# Fitting a nanobody to a bacterial four-helix bundle

The surface this nanobody covers is part helix and part loop, with hydrophobic side chains lying beside polar and acidic ones. It belongs to a bacterial four-helix bundle protein. All structures and effects on binding described here are computed predictions, not measurements.

Target sequence: MTNPDKPFNLELRTLQFSKNTINLCKKLIRDRINFKLIEQLISAATSVGANYREANEALSKKDFLYRMKITRKECKESSYWFELIEEANPANKQEINPLLTESQELRNIFTAIIEKTK

Starting nanobody: QVQLQESGGGLVQPGGSLTLSCAASGYTSSLNVMGWFRQAPGKENEGVAAIRVRSGSATYADSVKGRFTISRDNAKDTVYLRMNSLKPEDTAIYYCASSVNEIIVAGGMDYWGQGTQVTVSS

Numbering runs sequentially along each chain, without an antibody scheme. At the start, most contacts come from the binder's third binding loop, CDR3, through Glu102, Ile103, Ile104 and Val105. Each round mutates the incumbent, the best design so far, and is judged against it.

## CDR1 and the middle of CDR3

How would you describe the impact of mutating serine 29 to lysine and glutamate 102 to asparagine? Strongly negative, by prediction, so the starting design stays.

The binder's Glu102 hydrogen-bonds to target Tyr52 and to the backbone of target Leu10 and Glu11, while Ser29, in CDR1, has no lasting contact. The mutant cannot be placed reliably on the target. Asparagine may be too short to make those bonds, though the two mutations are not separated.

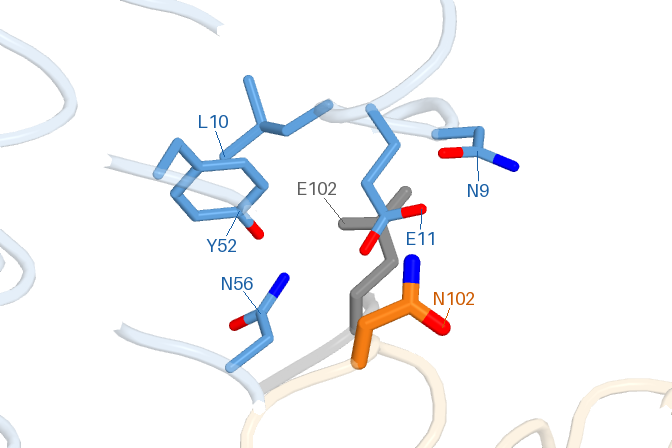
Glutamate 102 to asparagine, with the old side chain gray, the new one orange, and target Leu10, Glu11 and Tyr52 among the blue residues. Dashes in these pictures mark polar contacts in a single prediction; some don't hold up in repeat predictions, and the text doesn't count them.

What is your call on serine 30 to phenylalanine with isoleucine 103 to valine: keep, cut or indifferent? Cut; predicted binding worsens sharply.

The binder's Ser30 only grazes target Pro7, whereas Ile103 rests against target Phe64 and Ile113. No convincing complex emerges after the change. Valine, one carbon smaller, may underfill that hydrophobic patch, or the new ring may fit poorly at the edge.

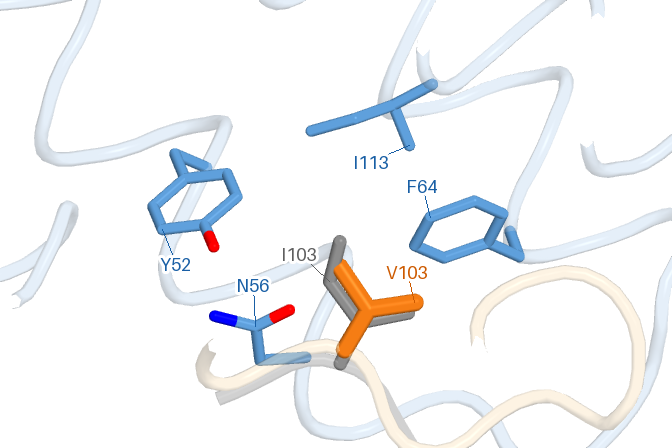
Isoleucine 103 to valine, beside target Tyr52, Asn56, Phe64 and Ile113.

How would binding shift if the binder took on serine 29 to isoleucine and glutamate 102 to lysine? It is predicted to weaken greatly, and neither mutation is kept.

Again the binding position becomes uncertain. Lysine might seem a good partner for the target's acidic Glu11, but it cannot accept hydrogen bonds from the target backbone as glutamate can. That is a plausible cause, although position 29 may contribute.

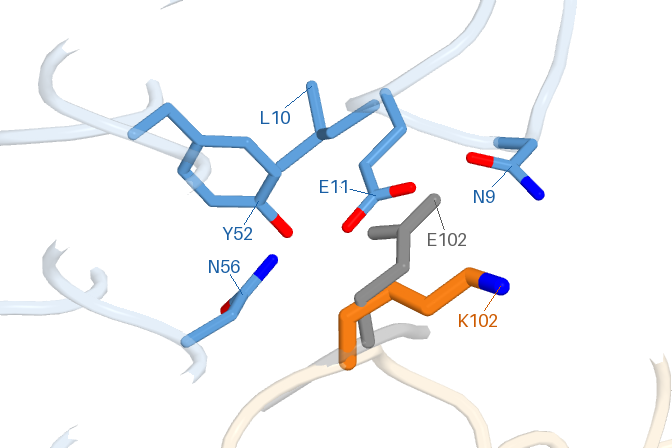
Glutamate 102 to lysine, beside target Asn9, Leu10, Glu11 and Tyr52.

What impact would isoleucine 104 to arginine have? A heavily negative one is predicted, so isoleucine stays.

The binder's Ile104 lies along target Asn56, Glu57, Ala58 and Leu59, where a helix gives way to a loop. Arginine alone is enough to leave the binder without a dependable placement. Despite nearby Glu57, this stretch seems to suit a compact hydrophobic group better than a long, charged one.

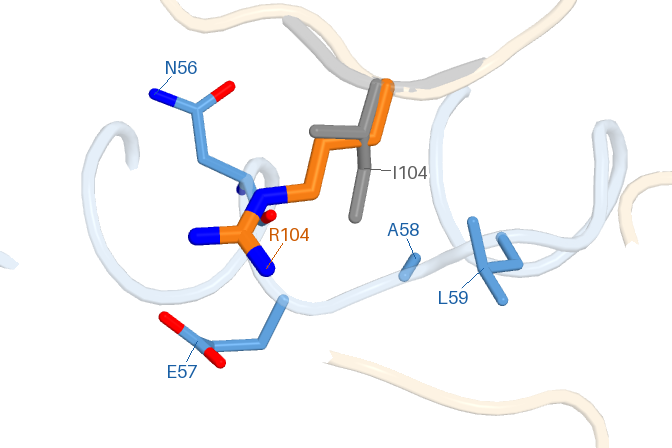
Isoleucine 104 to arginine, beside target Asn56, Glu57, Ala58 and Leu59.

## The rim and the core it surrounds

Keep, cut or indifferent: glycine 107 to glutamine? Keep; predicted binding improves, and this becomes the incumbent.

The binder's Gly107 merely brushes target Lys116. Gln107 settles against target Thr117, near the end of the last helix, so the gain probably comes from adding a side chain where there was none.

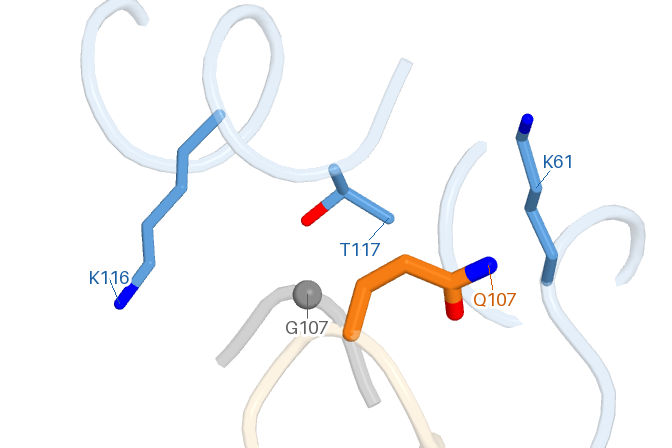
Glycine 107 to glutamine, beside target Lys61, Lys116 and Thr117.

Which way would binding move with threonine 59 to asparagine and alanine 106 to glutamate? It is expected to weaken, and the incumbent stands.

In CDR2, Thr59 hydrogen-bonds to target Glu57 and leans on target Leu59. Here Asn59 keeps the bond but loses the packing. Binder position 106 makes no stable contact before or after. Either the lost packing or the added charge could be responsible.

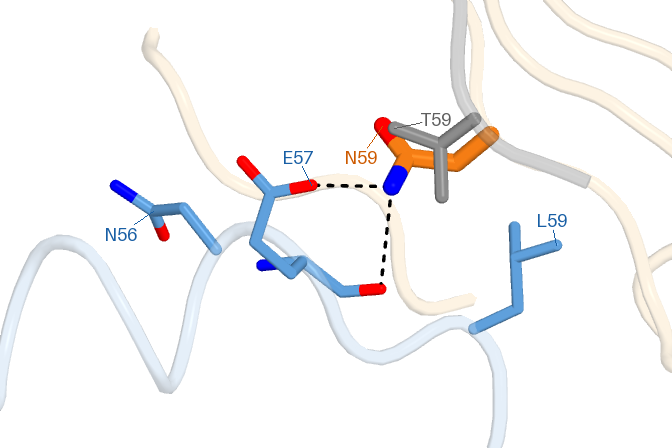
Threonine 59 to asparagine, beside target Asn56, Glu57 and Leu59.

How would you rate the effect of glutamate 102 to aspartate plus isoleucine 104 to valine? Severely negative, as modelled; both are dropped.

Each mutation preserves the chemistry and removes one carbon, yet no trustworthy complex remains. Aspartate may fall short of target Tyr52 and the Leu10 and Glu11 backbone, and valine may cover less of the target from Asn56 to Leu59. Their shares of the loss are unknown.

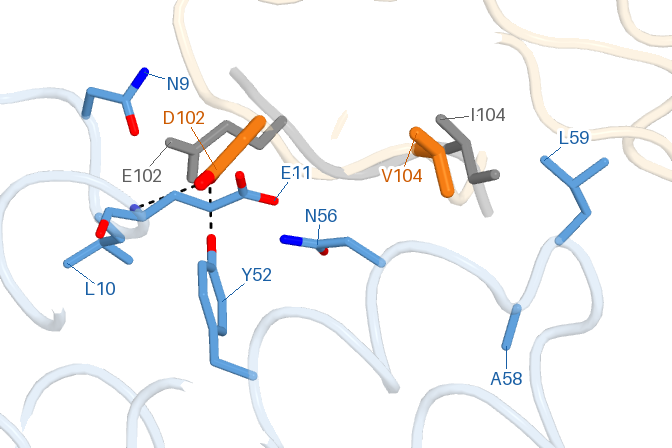
Glutamate 102 to aspartate and isoleucine 104 to valine, beside target Leu10, Glu11, Tyr52, Asn56 and Leu59.

Would you keep, cut or shrug at asparagine 101 to glycine with glutamine 107 to alanine? Keep; computed binding improves, and both enter the incumbent.

The binder's Asn101 only skims target Phe8, and glycine gives that up. Ala107 still meets target Thr117 and adds a hydrogen bond from its backbone to target Lys116. Elsewhere, binder Asp110 gains packing and a salt bridge with target Lys6. A flexible glycine and a smaller side chain may together let CDR3 settle more closely.

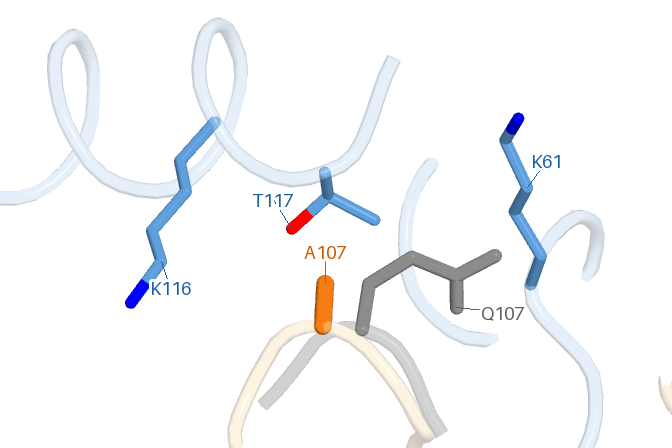
Glutamine 107 to alanine, beside target Lys61, Lys116 and Thr117.

## The target's Phe64 patch and nearby loops

How would binding respond to isoleucine 103 to phenylalanine? It is predicted to weaken, so isoleucine remains.

The ring retains target Phe64 and Ile113 and also reaches target Tyr52, Asn56 and Met68. Next door, however, binder Glu102 loses its packing with target Asn9 and Leu10 and its bond to the Leu10 backbone. The extra bulk appears to gain contact by displacing a more valuable neighbour.

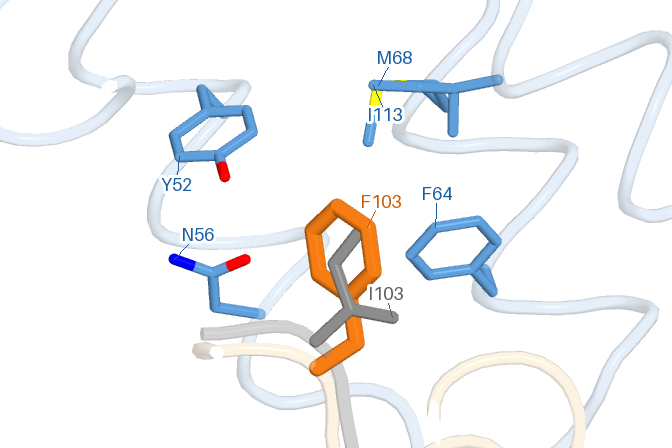
Isoleucine 103 to phenylalanine, beside target Tyr52, Phe64, Met68 and Ile113.

What is the impact of valine 105 to leucine together with methionine 109 to leucine? Very negative, the prediction says, and the incumbent holds.

The binder's Val105 sits on target Leu59 and Phe64. Leu105 keeps Phe64 but trades Leu59 for Ser60 and Lys61, while position 109 loses a faint contact with target Lys6. Binder Arg52 gains a salt bridge to target Glu57, but Ile103 leaves target Ile113 and Ala107 leaves target Thr117, suggesting that CDR3 lifts away from the last helix.

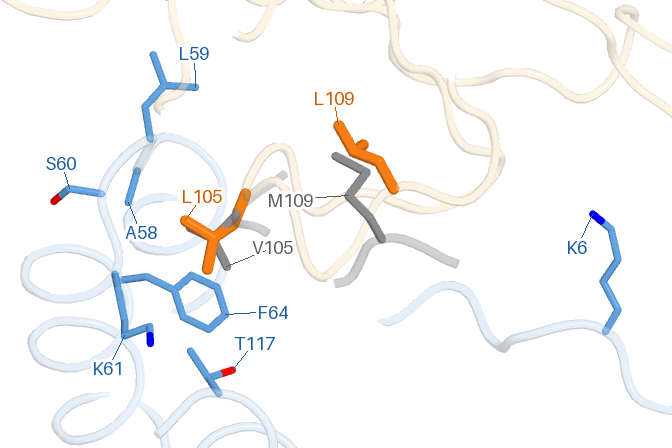
Valine 105 to leucine and methionine 109 to leucine, beside target Lys6, Leu59, Ser60, Lys61 and Phe64.

What is your verdict on glycine 108 to aspartate? Cut; modelled binding falls steeply.

The binder's Gly108 hydrogen-bonds through its backbone to target Lys6. An acid could in principle pair with that lysine, but the mutant finds no credible placement. The loop may need a backbone shape, or a close approach, that glycine permits.

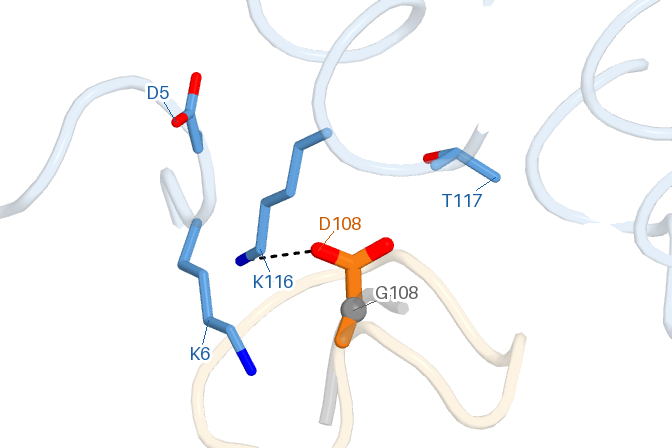
Glycine 108 to aspartate, beside target Asp5, Lys6, Lys116 and Thr117.

Where would glutamate 102 to aspartate and isoleucine 103 to lysine take binding? Far lower, by prediction, so neither carries forward.

Asp102 stays near the like charge of target Glu11 but loses glutamate's hydrogen bonds. Lys103 touches target Phe64 without reaching Ile113. The binder's Ala107 and Asp110 also let go of target Thr117 and Lys6, and new contacts with target Glu57, Ala58 and Lys61 apparently cannot compensate. A shorter acid and a charge on a hydrophobic patch are both plausible costs.

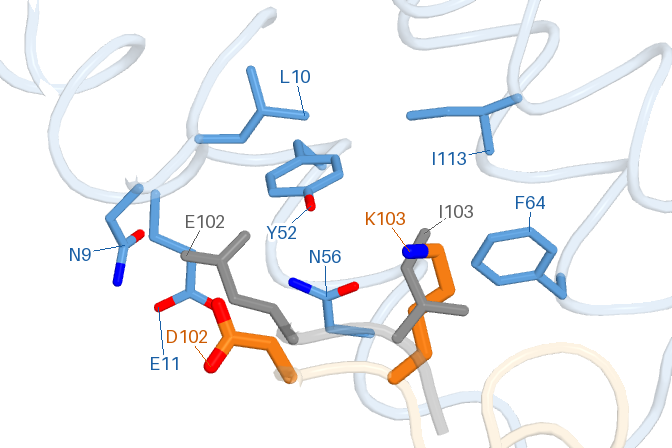
Glutamate 102 to aspartate and isoleucine 103 to lysine, beside target Glu11, Tyr52, Phe64 and Ile113.

How would you judge arginine 52 to serine combined with isoleucine 104 to valine? Deeply negative for predicted binding; the pair is discarded.

In the incumbent, Arg52 reaches from CDR2 to hydrogen-bond with the backbone of target Asn56, and Ile104 covers target Ala58 and Leu59. The mutant has no well-defined position. Serine probably cannot span arginine's distance, though the smaller valine may also matter.

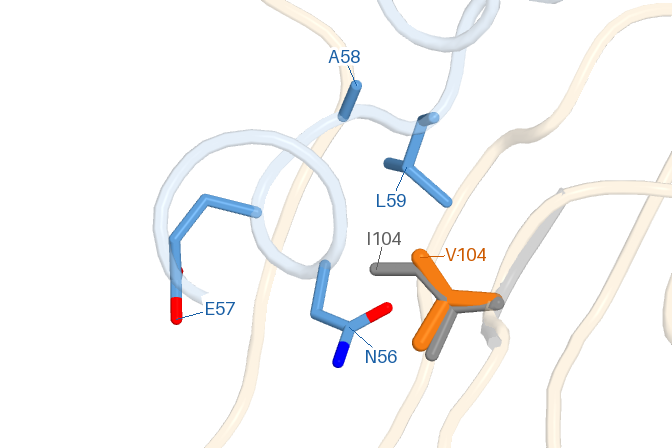
Isoleucine 104 to valine, laid onto the earlier design's pose, beside target Asn56, Glu57, Ala58 and Leu59.

Is valine 105 to leucine, on its own, one to keep, cut or ignore? Cut; predicted binding is much worse.

Leu105 holds target Leu59 and Phe64 and adds Ser60 and Lys61, yet binder Ala107 again parts from target Thr117, and Asp110 loses its packing with target Lys6. Leucine therefore causes a large predicted loss without any change at 109. Its extra length probably pushes the following stretch of CDR3 out of place.

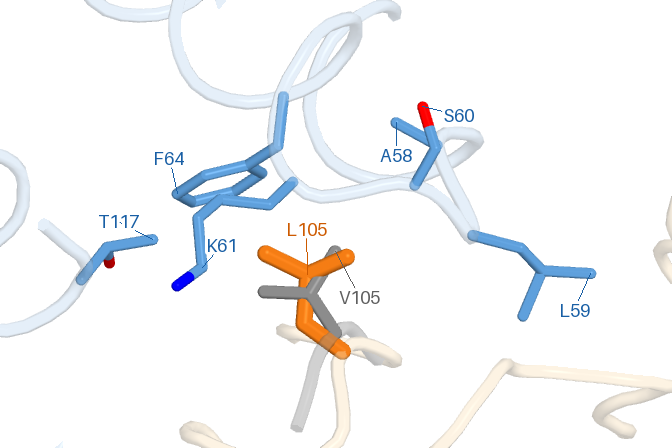
Valine 105 to leucine, beside target Leu59, Ser60, Lys61, Phe64 and Thr117.

## CDR2 and CDR3 at the helix ends

How would binding shift with threonine 59 to asparagine and alanine 107 to serine? It is predicted to strengthen, and both join the incumbent.

Here the binder's Thr59 touches only target Leu59. Asn59 keeps that contact, lies against target Glu57 and hydrogen-bonds to both its side chain and its backbone. Ser107 retains the backbone bond to target Lys116, nestles against Lys116 and Thr117, and adds a hydrogen bond to Thr117. These gains seem to outweigh binder Asp110's lost packing with target Lys6. Neither mutation can take sole credit, especially as Asn59 fared worse when paired with Glu106.

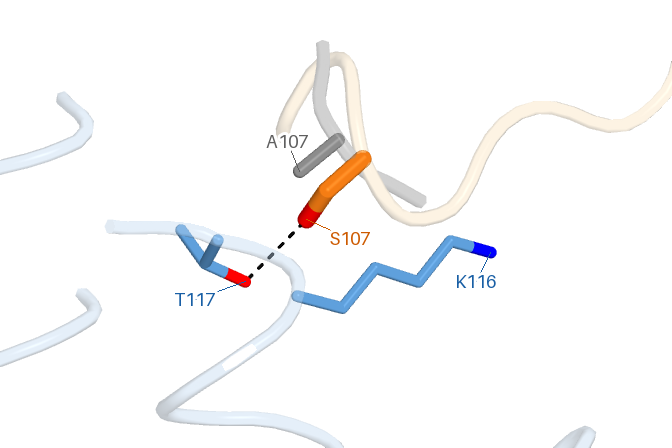
Alanine 107 to serine, beside target Lys116 and Thr117.

What effect would you expect from arginine 52 to threonine? A large negative one is computed, so arginine stays.

The binder's Arg52 bonds to the backbone of target Asn56, and with threonine the complex is no longer predicted with confidence. This single mutation supports the inference that the site needs a long hydrogen-bond donor, which neither threonine nor serine supplies.

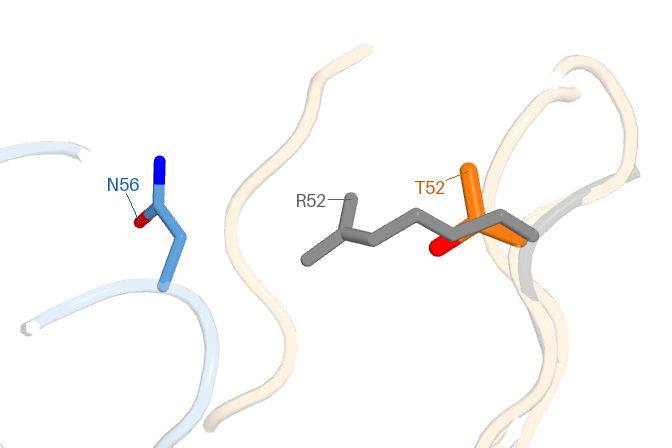
Arginine 52 to threonine, laid onto the earlier design's pose, beside target Asn56.

Keep, cut or indifferent on glutamate 102 to leucine with valine 105 to histidine? Cut; expected binding drops a long way.

Leucine's side chain cannot make Glu102's hydrogen bonds, and histidine brings a larger, more polar ring to the spot where Val105 meets target Leu59 and Phe64. Either could explain the loss, and no reliable structure is available to distinguish them.

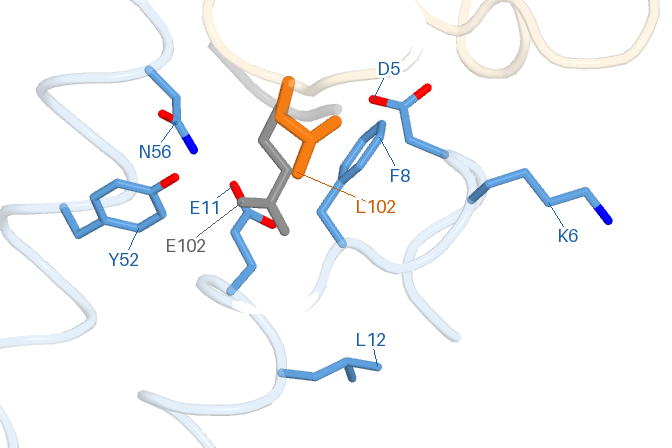
Glutamate 102 to leucine, beside target Phe8, Glu11, Tyr52 and Asn56.

## The whole interface

The best design carries threonine 59 to asparagine, asparagine 101 to glycine and glycine 107 to serine, the last reached by way of glutamine and alanine. It is predicted to bind far better than the start, with a confidently modelled interface.

Final nanobody: QVQLQESGGGLVQPGGSLTLSCAASGYTSSLNVMGWFRQAPGKENEGVAAIRVRSGSANYADSVKGRFTISRDNAKDTVYLRMNSLKPEDTAIYYCASSVGEIIVASGMDYWGQGTQVTVSS

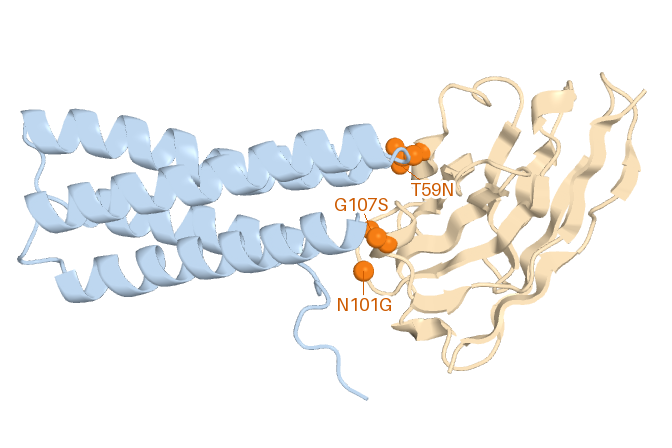
The final complex, with the target pale blue, the binder pale orange and the side chains that differ from the start as orange spheres.

The predictions favor a closely fitted core in the binder's CDR3. Position 102 suits glutamate, which bonds to target Tyr52 and the Leu10 and Glu11 backbone despite the nearby like charge. Every replacement fares far worse, though always alongside a second mutation. Positions 103 to 105 suit the branched hydrophobic run of isoleucine, isoleucine and valine, covering target Leu59, Phe64 and Ile113. Arginine at 52 and glycine at 108 are worth preserving, and Asp110 supplies a salt bridge to target Lys6.

The predicted gains lie around that core: a small side chain at 107 that can hydrogen-bond to target Thr117 and, less certainly, glycine at 101 and asparagine at 59 facing target Glu57. The predictions argue against extra bulk at 103 or 105, a charged residue at 104 or 108, and a short side chain at 52. On this surface, a larger residue can touch more of the target and still lower predicted binding when its neighbours lose their hold.